# Fitting an antibody to FabZ

The binder covers a patch of FabZ made of a charged N-terminal loop and two helical stretches bearing hydrophobic side chains.

Target: MNILPRKITDKAVVENLIPQKAPFVMVDSLHAFSSEMITAGLTVTADNLFTDNNNFQESGIIEHMAQSVALHTGYDFFLKEEHAPTGYIGAIKKITIEELPKVGDTLITTVHILQEFMGITLVSVSTKCNGEVIAIGEMKTALA

Starting antibody Fv: VH: QVQLQESGPGLVKPSQTLSLTCSFSGFSLNTDGIGVGWIRQPSGKGLEWLAYIAYDDDAEYNPSLKSRLTISKDTSKNQVSLKITSVTAADTAVYFCARAKDDTIDYWGQGTLVTVSS VL: DIQMTQSTSSLSASVGDRVTITCRASQRIAHFLAWYQQKPGKAVKLLIYYNNYLYSGVPSRFSGSGSGTDYTLTISSLQQEDFATYFCQQYRSYPYTFGQGTKLEIK

A model of the two together, with the target as the first chain:
């Protein structure tokens, strides 16, 4: 159940919810949130670190997915008014990327929390571009 | 360069409908995350949030006034309107329109005084 | 509805003073708090949003702090142009509600 009443598109607010800093920030908006999911966005720019020759590279998509997972933890702790713990990607599984986004495209990534135990979280991730799923995968993350 | 300007009748008789228009420039109400709303301030009293309409036509009303309020937008004219039915002296106030981005009010108009008097 | 209370309706201060204005919510609002400045004949201005983010173009002498139900606007060195009325506002849940205001006057 989404508990976010409106999107958050203020980049400064979104950036402060994750540990990465410019120019390594690969999320720019928060679209939906619950204890089990997050939906995050990124508009691809020509000067993005992972943009090459008008295309947003595979490594950029994976980083965007990872930062979407980090954003869930960051926003959860923001609501609790607590400091978010450091998170790590422990494993990336079953990543499939069908096509690369172009400059001007907006990525919408949905993360589902599948399982959480003792600071280890298993998630599924799905990225849409232009209404179509272009990437899917699973990640295992851990808190320090 | 975001600007909002309220216009209204100045004086309204009790039991009539108060109509207010907010004309704005420097942004479009079609922009994701943007909305326009109305706040009022009766003389010597605090600010009271009235209503809000978003880029996606989602509208929210203050529950205490909802039966009397109608908010609408005309995106092609860059206007948002508020109607308040069955006005009384309690509706005498300065009325502000304001822009919100992600529910944060970031620009206000200068306000227009509306007096309800017989 | 969430009530916002500014217990001080009026403050007197001199240019150069450090000024603190407080705001209390009737229930926890997390970071969903904004501060506004109102001067007669002028449009209301946003100063602080999400509790402690400084709005673009606002002087750095303004800052916000607080958590839970208790929030504070601080002006670190008061300037002539800062004499105004200051309002807090919660936007955690509808209806959005405002404090009664604190008028900052020249001493």
């Amino acid at each position: 159940m989404n508990i976010l009443p409106r999107k958050i598109t203020d980049k400064a607010v979104v950036e402060n919810l994750i540990p990465q800093k410019a120019p390594f920030v690969m999320v720019d908006s928060l679209h939906a949130f619950s204890s089990e999911m997050i939906t995050a966005g990124l508009t691809v720019t020509a000067d993005n670190l992972f943009t090459d020759n008008n295309n947003f590279q595979e490594s950029g998509i994976i980083e965007h997915m990872a930062q979407s997972v980090a954003l869930h933890t960051g926003y959860d702790f923001f609501l609790k008014e607590e400091h978010a713990p450091t998170g790590y990607i422990g494993a990336i599984k079953k990543i499939t990327i069908e096509e690369l986004p172009k400059v001007g495209d907006t990525l919408i990534t949905t993360v589902h929390i599948l399982q959480e135990f003792m600071g280890i979280t298993l998630v599924s991730v799905s990225t849409k571009c232009n209404g179509e799923v272009i990437a899917i995968g699973e990640m295992k993350t851990a808190l320090a | 360069q975001v600007q909002l300007q309220e216009s209204g009748p100045g004086l309204v008789k009790p039991s009539q409908t108060l109509s207010l228009t907010c004309s704005f420039s420097g942004f479009s109400l079609n922009t994701d995350g943007i909305g326009v709303g109305w706040i009022r301030q009766p003389s010597g009293k605090g600010l009271e949030w009235l209503a809000y309409i978003a880029y996606d036509d989602d509208a929210e009303y203050n529950p205490s006034l909802k039966s009397r309020l109608t908010i609408s937008k005309d995106t092609s004219k860059n206007q948002v309107s508020l109607k308040i039915t069955s006005v009384t002296a309690a509706d005498t106030a300065v009325y502000f329109c304001a822009r919100a981005k992600d529910d944060t009010i970031d620009y206000w108009g200068q306000g227009t005084l509306v007096t309800v008097s017989s | 509805d969430i009530q916002m209370t500014q217990s001080t309706s009026s403050l007197s201060a001199s240019v150069g003073d450090r000024v603190t204005i407080t705001c209390r919510a009737s229930q926890r609002i997390a970071h969903f708090l904004a501060w506004y400045q109102q001067k007669p004949g002028k449009a209301v201005k946003l100063l602080i949003y999400y509790n402690n983010y400084l709005y673009s173009g606002v002087p750095s002498r303004f800052s916000g702090s607080g958590s839970g139900t208790d929030y504070t606007l601080t002006i670190s060195s008061l300037q002539q142009e800062d004499f105004a009325t200051y309002f807090c506002q919660q936007y955690r849940s509808y209806p959005y509600t405002f404090g009664q205001g604190t008028k900052l006057e020249i001493k």

Every structure and binding effect described here is computed, not measured. Numbering runs sequentially along each chain, and residues never labelled heavy-chain or light-chain belong to FabZ.

## Step 1

Heavy-chain Gly33 has no steady contact, heavy-chain Asp102 touches target residues Lys7 through Asp10, and light-chain Tyr53 meets Val13 and hydrogen-bonds to Asn16. What would you expect from Gly33Asp, Asp102Gly and Tyr53Phe together?

Prediction: Expect stronger binding. This becomes the working design. Asp33 takes over hydrogen bonding to Thr9 from position 102, while Phe53 lies against Ala12, Val13 and Asn16 without the hydrogen bond. Their contributions cannot be separated.

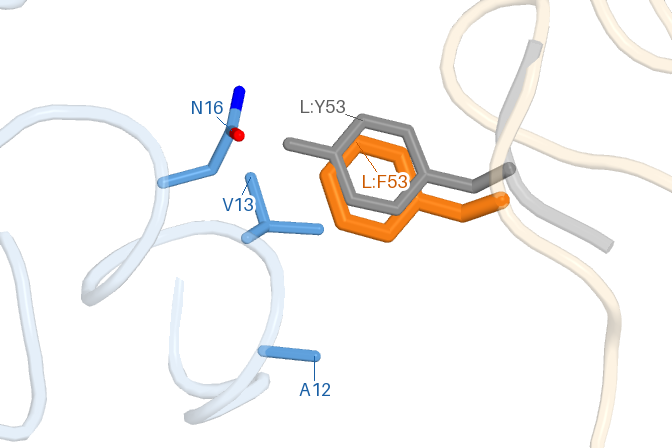
Light-chain Tyr53Phe, old side chain gray and new orange, with target Ala12, Val13 and Asn16 in blue. These views use one predicted model apiece and draw its polar contacts as dashes; the text counts only contacts that most of the models share.

## Step 2

The substitutions are heavy-chain Ala54Asp and Ala100Leu with light-chain His31Tyr and Tyr91Phe. Only His31 has steady contacts, with Phe78 and Glu81. Do we lose affinity?

Prediction: No, we gain it, and all four carry forward. Leu100 rests against Arg6, Asp54 grazes it, Tyr31 keeps both partners and Phe91 has none. Better surroundings for Arg6 may help, although two other polar bonds to it disappear.

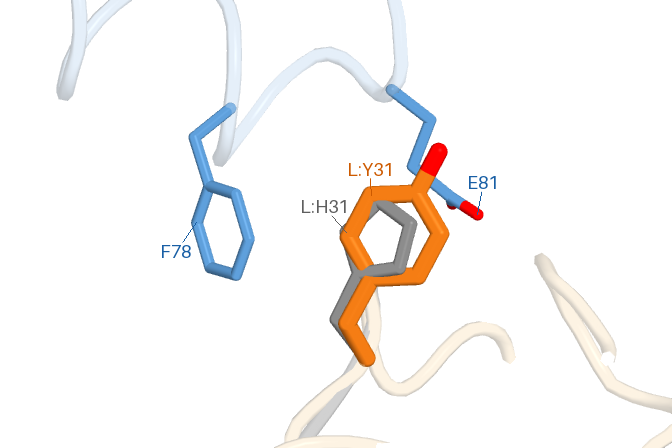
Light-chain His31Tyr with target Phe78 and Glu81.

## Step 3

Light-chain Tyr94 now has no steady contact. Does Tyr94Trp make a weaker binder?

Prediction: No, binding is about unchanged, and Tyr94 stays. Tryptophan finds no partner either, and a salt bridge gained between heavy-chain Asp103 and Arg6 brings no evident benefit.

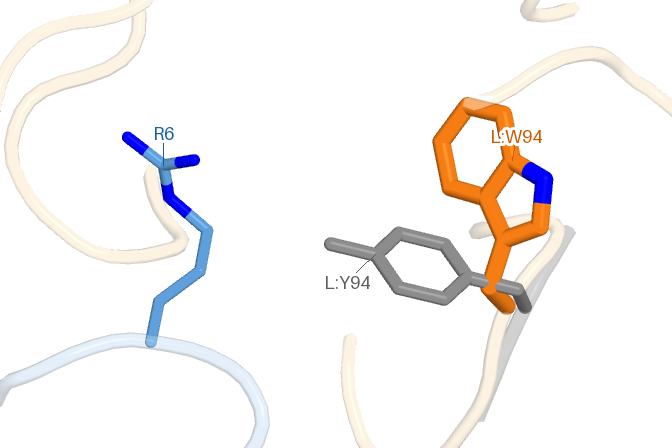
Light-chain Tyr94Trp with target Arg6.

## Step 4

Light-chain Phe32 sits against target Tyr75, Phe78 and Leu79. Is Phe32Gln a favourable change?

Prediction: Yes, favourable, and it is kept. Glutamine only brushes those residues, so local contacts do not explain the gain. Heavy-chain Asp103 acquires a backbone hydrogen bond with Lys7, suggesting that the binder settles differently.

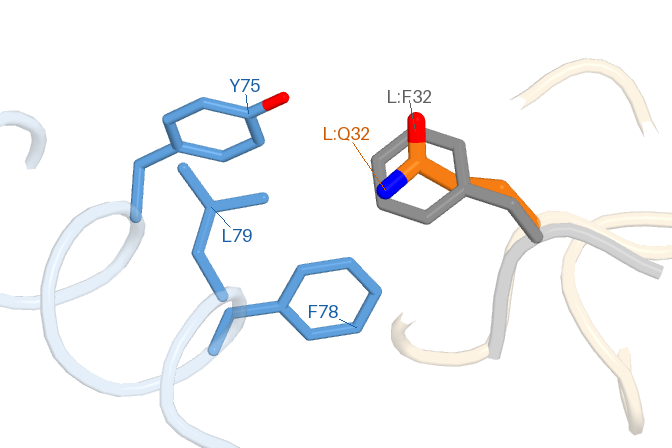
Light-chain Phe32Gln with target Tyr75, Phe78 and Leu79.

## Step 5

Heavy-chain Asp32 and Asp54 now form salt bridges with Lys7 and Arg6 respectively, while the backbones of heavy-chain Gly102 and Asp103 bond to that pair. If we introduce Asp32Thr, Asp54Ser, Gly102Ala and Asp103Glu, does binding go down?

Prediction: Yes, it drops sharply, and the set is discarded. Glu103 touches Arg6, but both salt bridges and both backbone bonds vanish. Neutral side chains at 32 and 54 probably suit this basic segment less well.

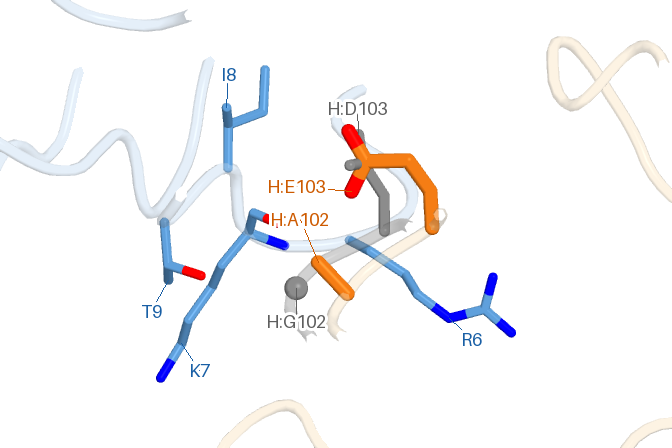
Heavy-chain Asp103Glu and Gly102Ala with target Arg6 through Thr9.

## Step 6

Heavy-chain Gly102 bonds to Arg6, light-chain Tyr96 grazes it, and light-chain Tyr94 lacks a partner. What would you expect from Gly102Glu, Tyr94Lys and Tyr96Arg?

Prediction: Expect weaker binding, so none is kept. Glu102 bonds to Thr9 while heavy-chain Asp33 loses it, and Lys94 finds no contact. Arg96 puts positive charge beside Arg6, which probably repels it.

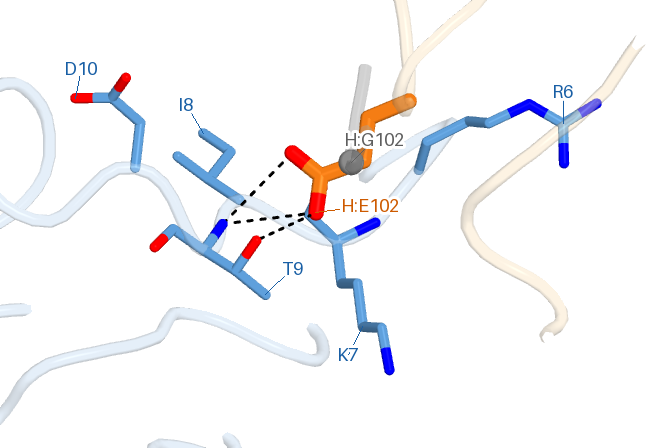
Heavy-chain Gly102Glu with target Arg6 through Asp10.

## Step 7

Heavy-chain Asp54 and Leu100 hold Arg6, light-chain Tyr96 skims it, and light-chain Phe53 covers Ala12, Val13 and Asn16. With Asp54Ala, Leu100Ala, Phe53Tyr and Tyr96Trp, do we lose affinity?

Prediction: Yes, affinity falls, and the working design stands. Tyr53 regains its bond to Asn16, but Trp96 makes no steady contact. Arg6 loses its salt bridge, leucine packing and bond to heavy-chain Gly102, plausibly the main cost.

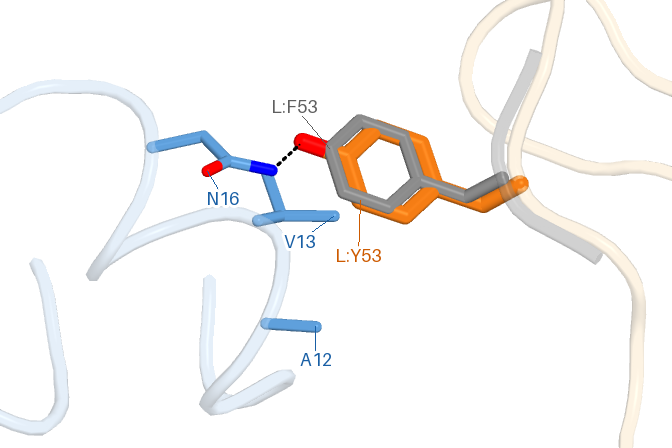
Light-chain Phe53Tyr with target Ala12, Val13 and Asn16.

## Step 8

Heavy-chain Gly102 hydrogen-bonds to Arg6 through its backbone. Does Gly102Tyr alone make a weaker binder?

Prediction: Yes, much weaker, so glycine stays. Tyrosine lies against Asp10, and several heavy-chain contacts with Arg6 and Lys7 disappear. The ring seems too bulky to let the loops sit closely together.

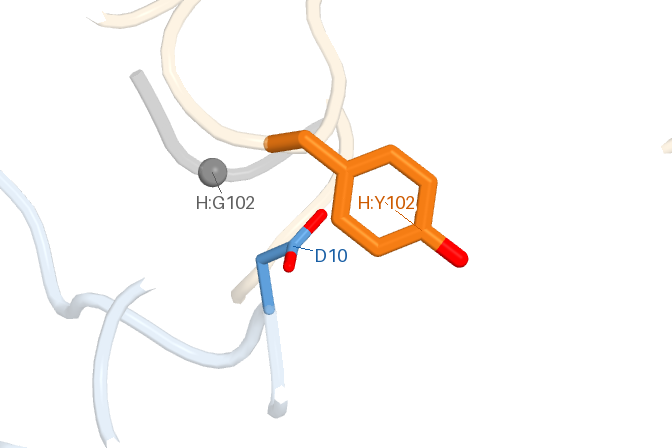
Heavy-chain Gly102Tyr with target Asp10, the old binder laid onto the new pose.

## Step 9

Heavy-chain Asp58 no longer has a steady target contact. Is Asp58Glu favourable?

Prediction: Neutral, and it is not adopted. The longer acid keeps the charge and also finds no partner, which probably explains the result.

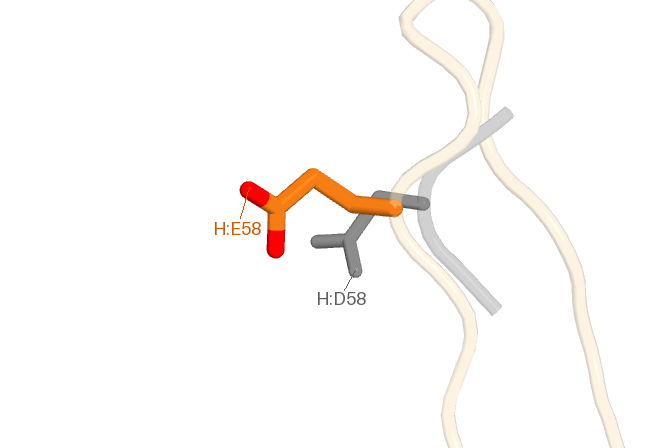
Heavy-chain Asp58Glu, with no target residue close enough to draw.

## Step 10

Heavy-chain Asp103 shares a backbone-to-backbone hydrogen bond with Lys7. If we introduce Asp103Thr, does binding go down?

Prediction: No, it holds roughly steady, and Asp103 stays. Threonine leans on Arg6 instead, and the heavy-chain Asp33 backbone also bonds to Arg6, perhaps offsetting the lost link.

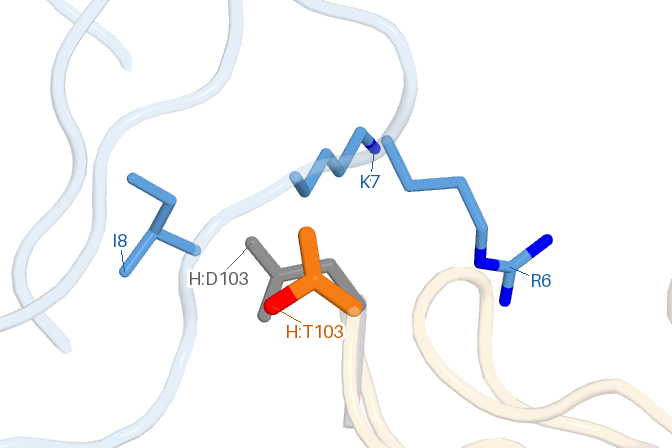
Heavy-chain Asp103Thr with target Arg6, Lys7 and Ile8.

## Step 11

Heavy-chain Tyr52 touches Arg6, light-chain Ala30 touches Leu79, and light-chain Phe53 spans Ala12, Val13 and Asn16. What would you expect from Tyr52Glu, Ala30Val and Phe53Leu?

Prediction: Expect weaker binding, so all three are dropped. Glu52 forms a salt bridge with Arg6 and Val30 adds Phe78, but Leu53 misses Asn16 and heavy-chain Leu100 leaves Arg6. Lost packing may outweigh the added charge pair.

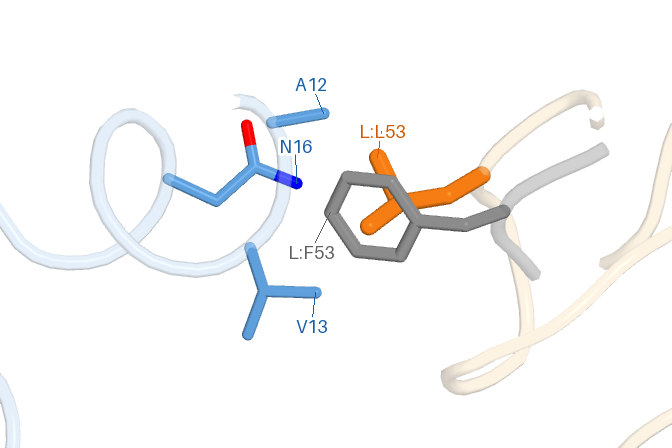
Light-chain Phe53Leu with target Ala12, Val13 and Asn16.

## Step 12

Heavy-chain Tyr52 and Leu100 press against Arg6, and light-chain Tyr50 meets Val13 and Phe78. With Tyr52Phe, Leu100Ile and Tyr50Ala, do we lose affinity?

Prediction: Yes, it falls steeply, and none is kept. The modelled complex is too uncertain to read contacts from. Removing a ring that reaches both helical stretches is one possible cause.

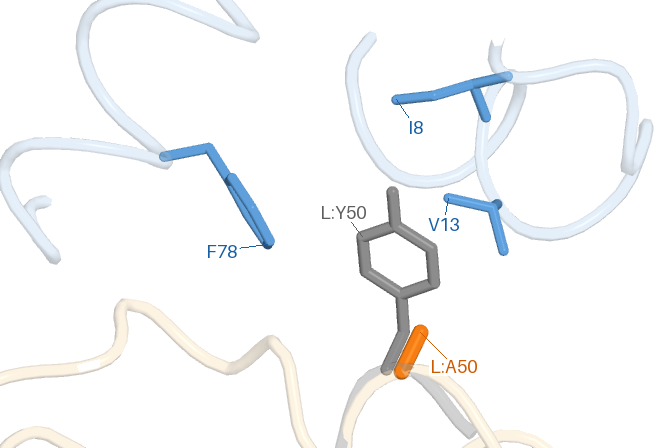
Light-chain Tyr50Ala with target Ile8, Val13 and Phe78.

## Step 13

Light-chain Ala30 rests on Leu79. Does Ala30Lys make a weaker binder?

Prediction: Yes, far weaker, so alanine stays. Lysine keeps that contact and bonds to the Leu79 backbone, yet heavy-chain Leu100 and Asp103 lose their hold on Arg6 and Lys7. The long, charged side chain may shift the binder, though the contacts hardly explain so large a loss.

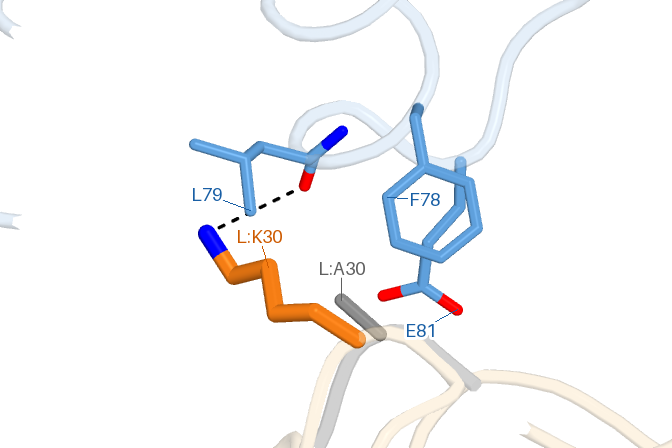
Light-chain Ala30Lys with target Phe78, Leu79 and Glu81.

## Step 14

Heavy-chain Gly35 and light-chain Tyr96 only graze Arg6, and heavy-chain Thr104 has no steady contact. Are Gly35Ala, Thr104Ile and Tyr96Trp favourable together?

Prediction: Yes, favourable, and they join the working design. Ala35 and Ile104 add no contacts, but Trp96 settles against Arg6 and light-chain Tyr94 reaches Pro5. Trp96 lacks this contact in step 7, so any benefit probably depends on its neighbours.

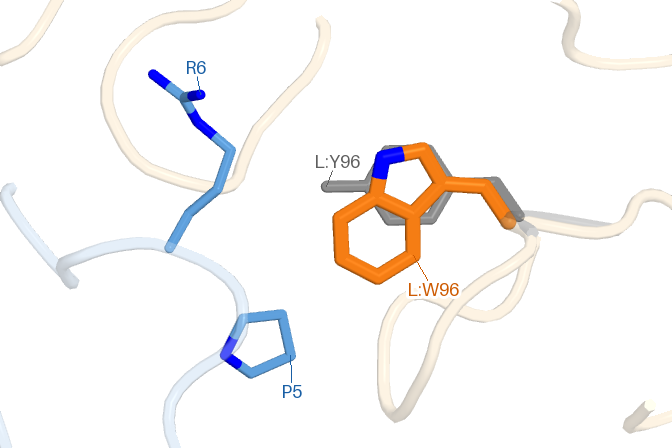
Light-chain Tyr96Trp with target Pro5 and Arg6.

## Step 15

Heavy-chain Gly102 and Asp103 bond to Arg6 and Lys7. Light-chain Tyr31 covers Phe78 and Glu81, while light-chain Arg92 brushes Pro5 and Leu79. If we introduce Gly102Tyr, Asp103Asn, Tyr31Ile and Arg92Tyr, does binding go down?

Prediction: Yes, it drops greatly, and the set is rejected. No reliable arrangement emerges. Gly102Tyr, damaging alone in step 8, is a likely contributor.

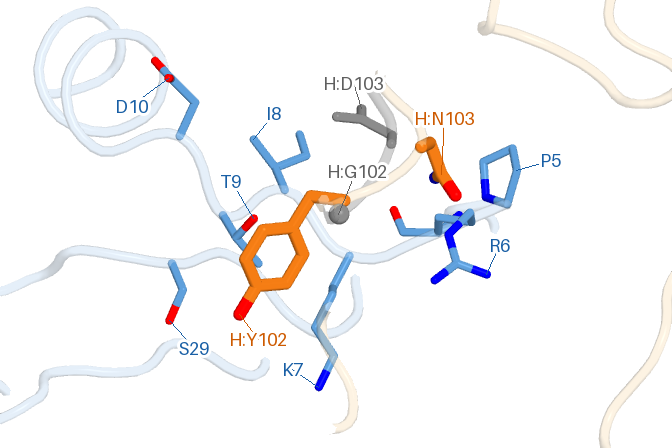
Heavy-chain Gly102Tyr and Asp103Asn with target Pro5 through Asp10, the variant laid onto the earlier design's pose.

## What FabZ wants from a binder

The best design comes from step 14. It is predicted to bind far better than the start, with a confidently modelled interface.

Final design: VH: QVQLQESGPGLVKPSQTLSLTCSFSGFSLNTDDIAVGWIRQPSGKGLEWLAYIDYDDDAEYNPSLKSRLTISKDTSKNQVSLKITSVTAADTAVYFCARLKGDIIDYWGQGTLVTVSS VL: DIQMTQSTSSLSASVGDRVTITCRASQRIAYQLAWYQQKPGKAVKLLIYYNNFLYSGVPSRFSGSGSGTDYTLTISSLQQEDFATYFCQQFRSYPWTFGQGTKLEIK

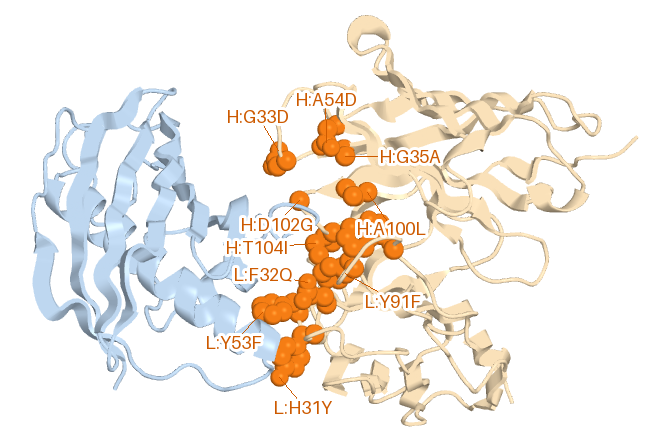
The final complex, target pale blue and binder pale orange, with side chains that differ from the start as orange spheres.

The predictions favour surrounding target Arg6 with both charge and packing: an acid at heavy-chain 54, plus heavy-chain Tyr52 and Leu100 and light-chain Trp96. Heavy-chain Asp32 pairs with Lys7, and heavy-chain Asp33 meets Thr9. Glycine suits heavy-chain 102, apparently by letting the backbone approach closely, while position 103 tolerates threonine.

On the helices, they favour aromatic rings at light-chain 31, 50 and 53, but glutamine over phenylalanine at light-chain 32. Light-chain Arg28 and Tyr49, never varied, supply polar bonds to Glu81 and Asp10.

Single substitutions argue against tyrosine at heavy-chain 102 and lysine at light-chain 30. Grouped ones suggest, less firmly, avoiding positive charge near Arg6, removal of the acids facing the basic loop, and loss of the light-chain Tyr50 ring.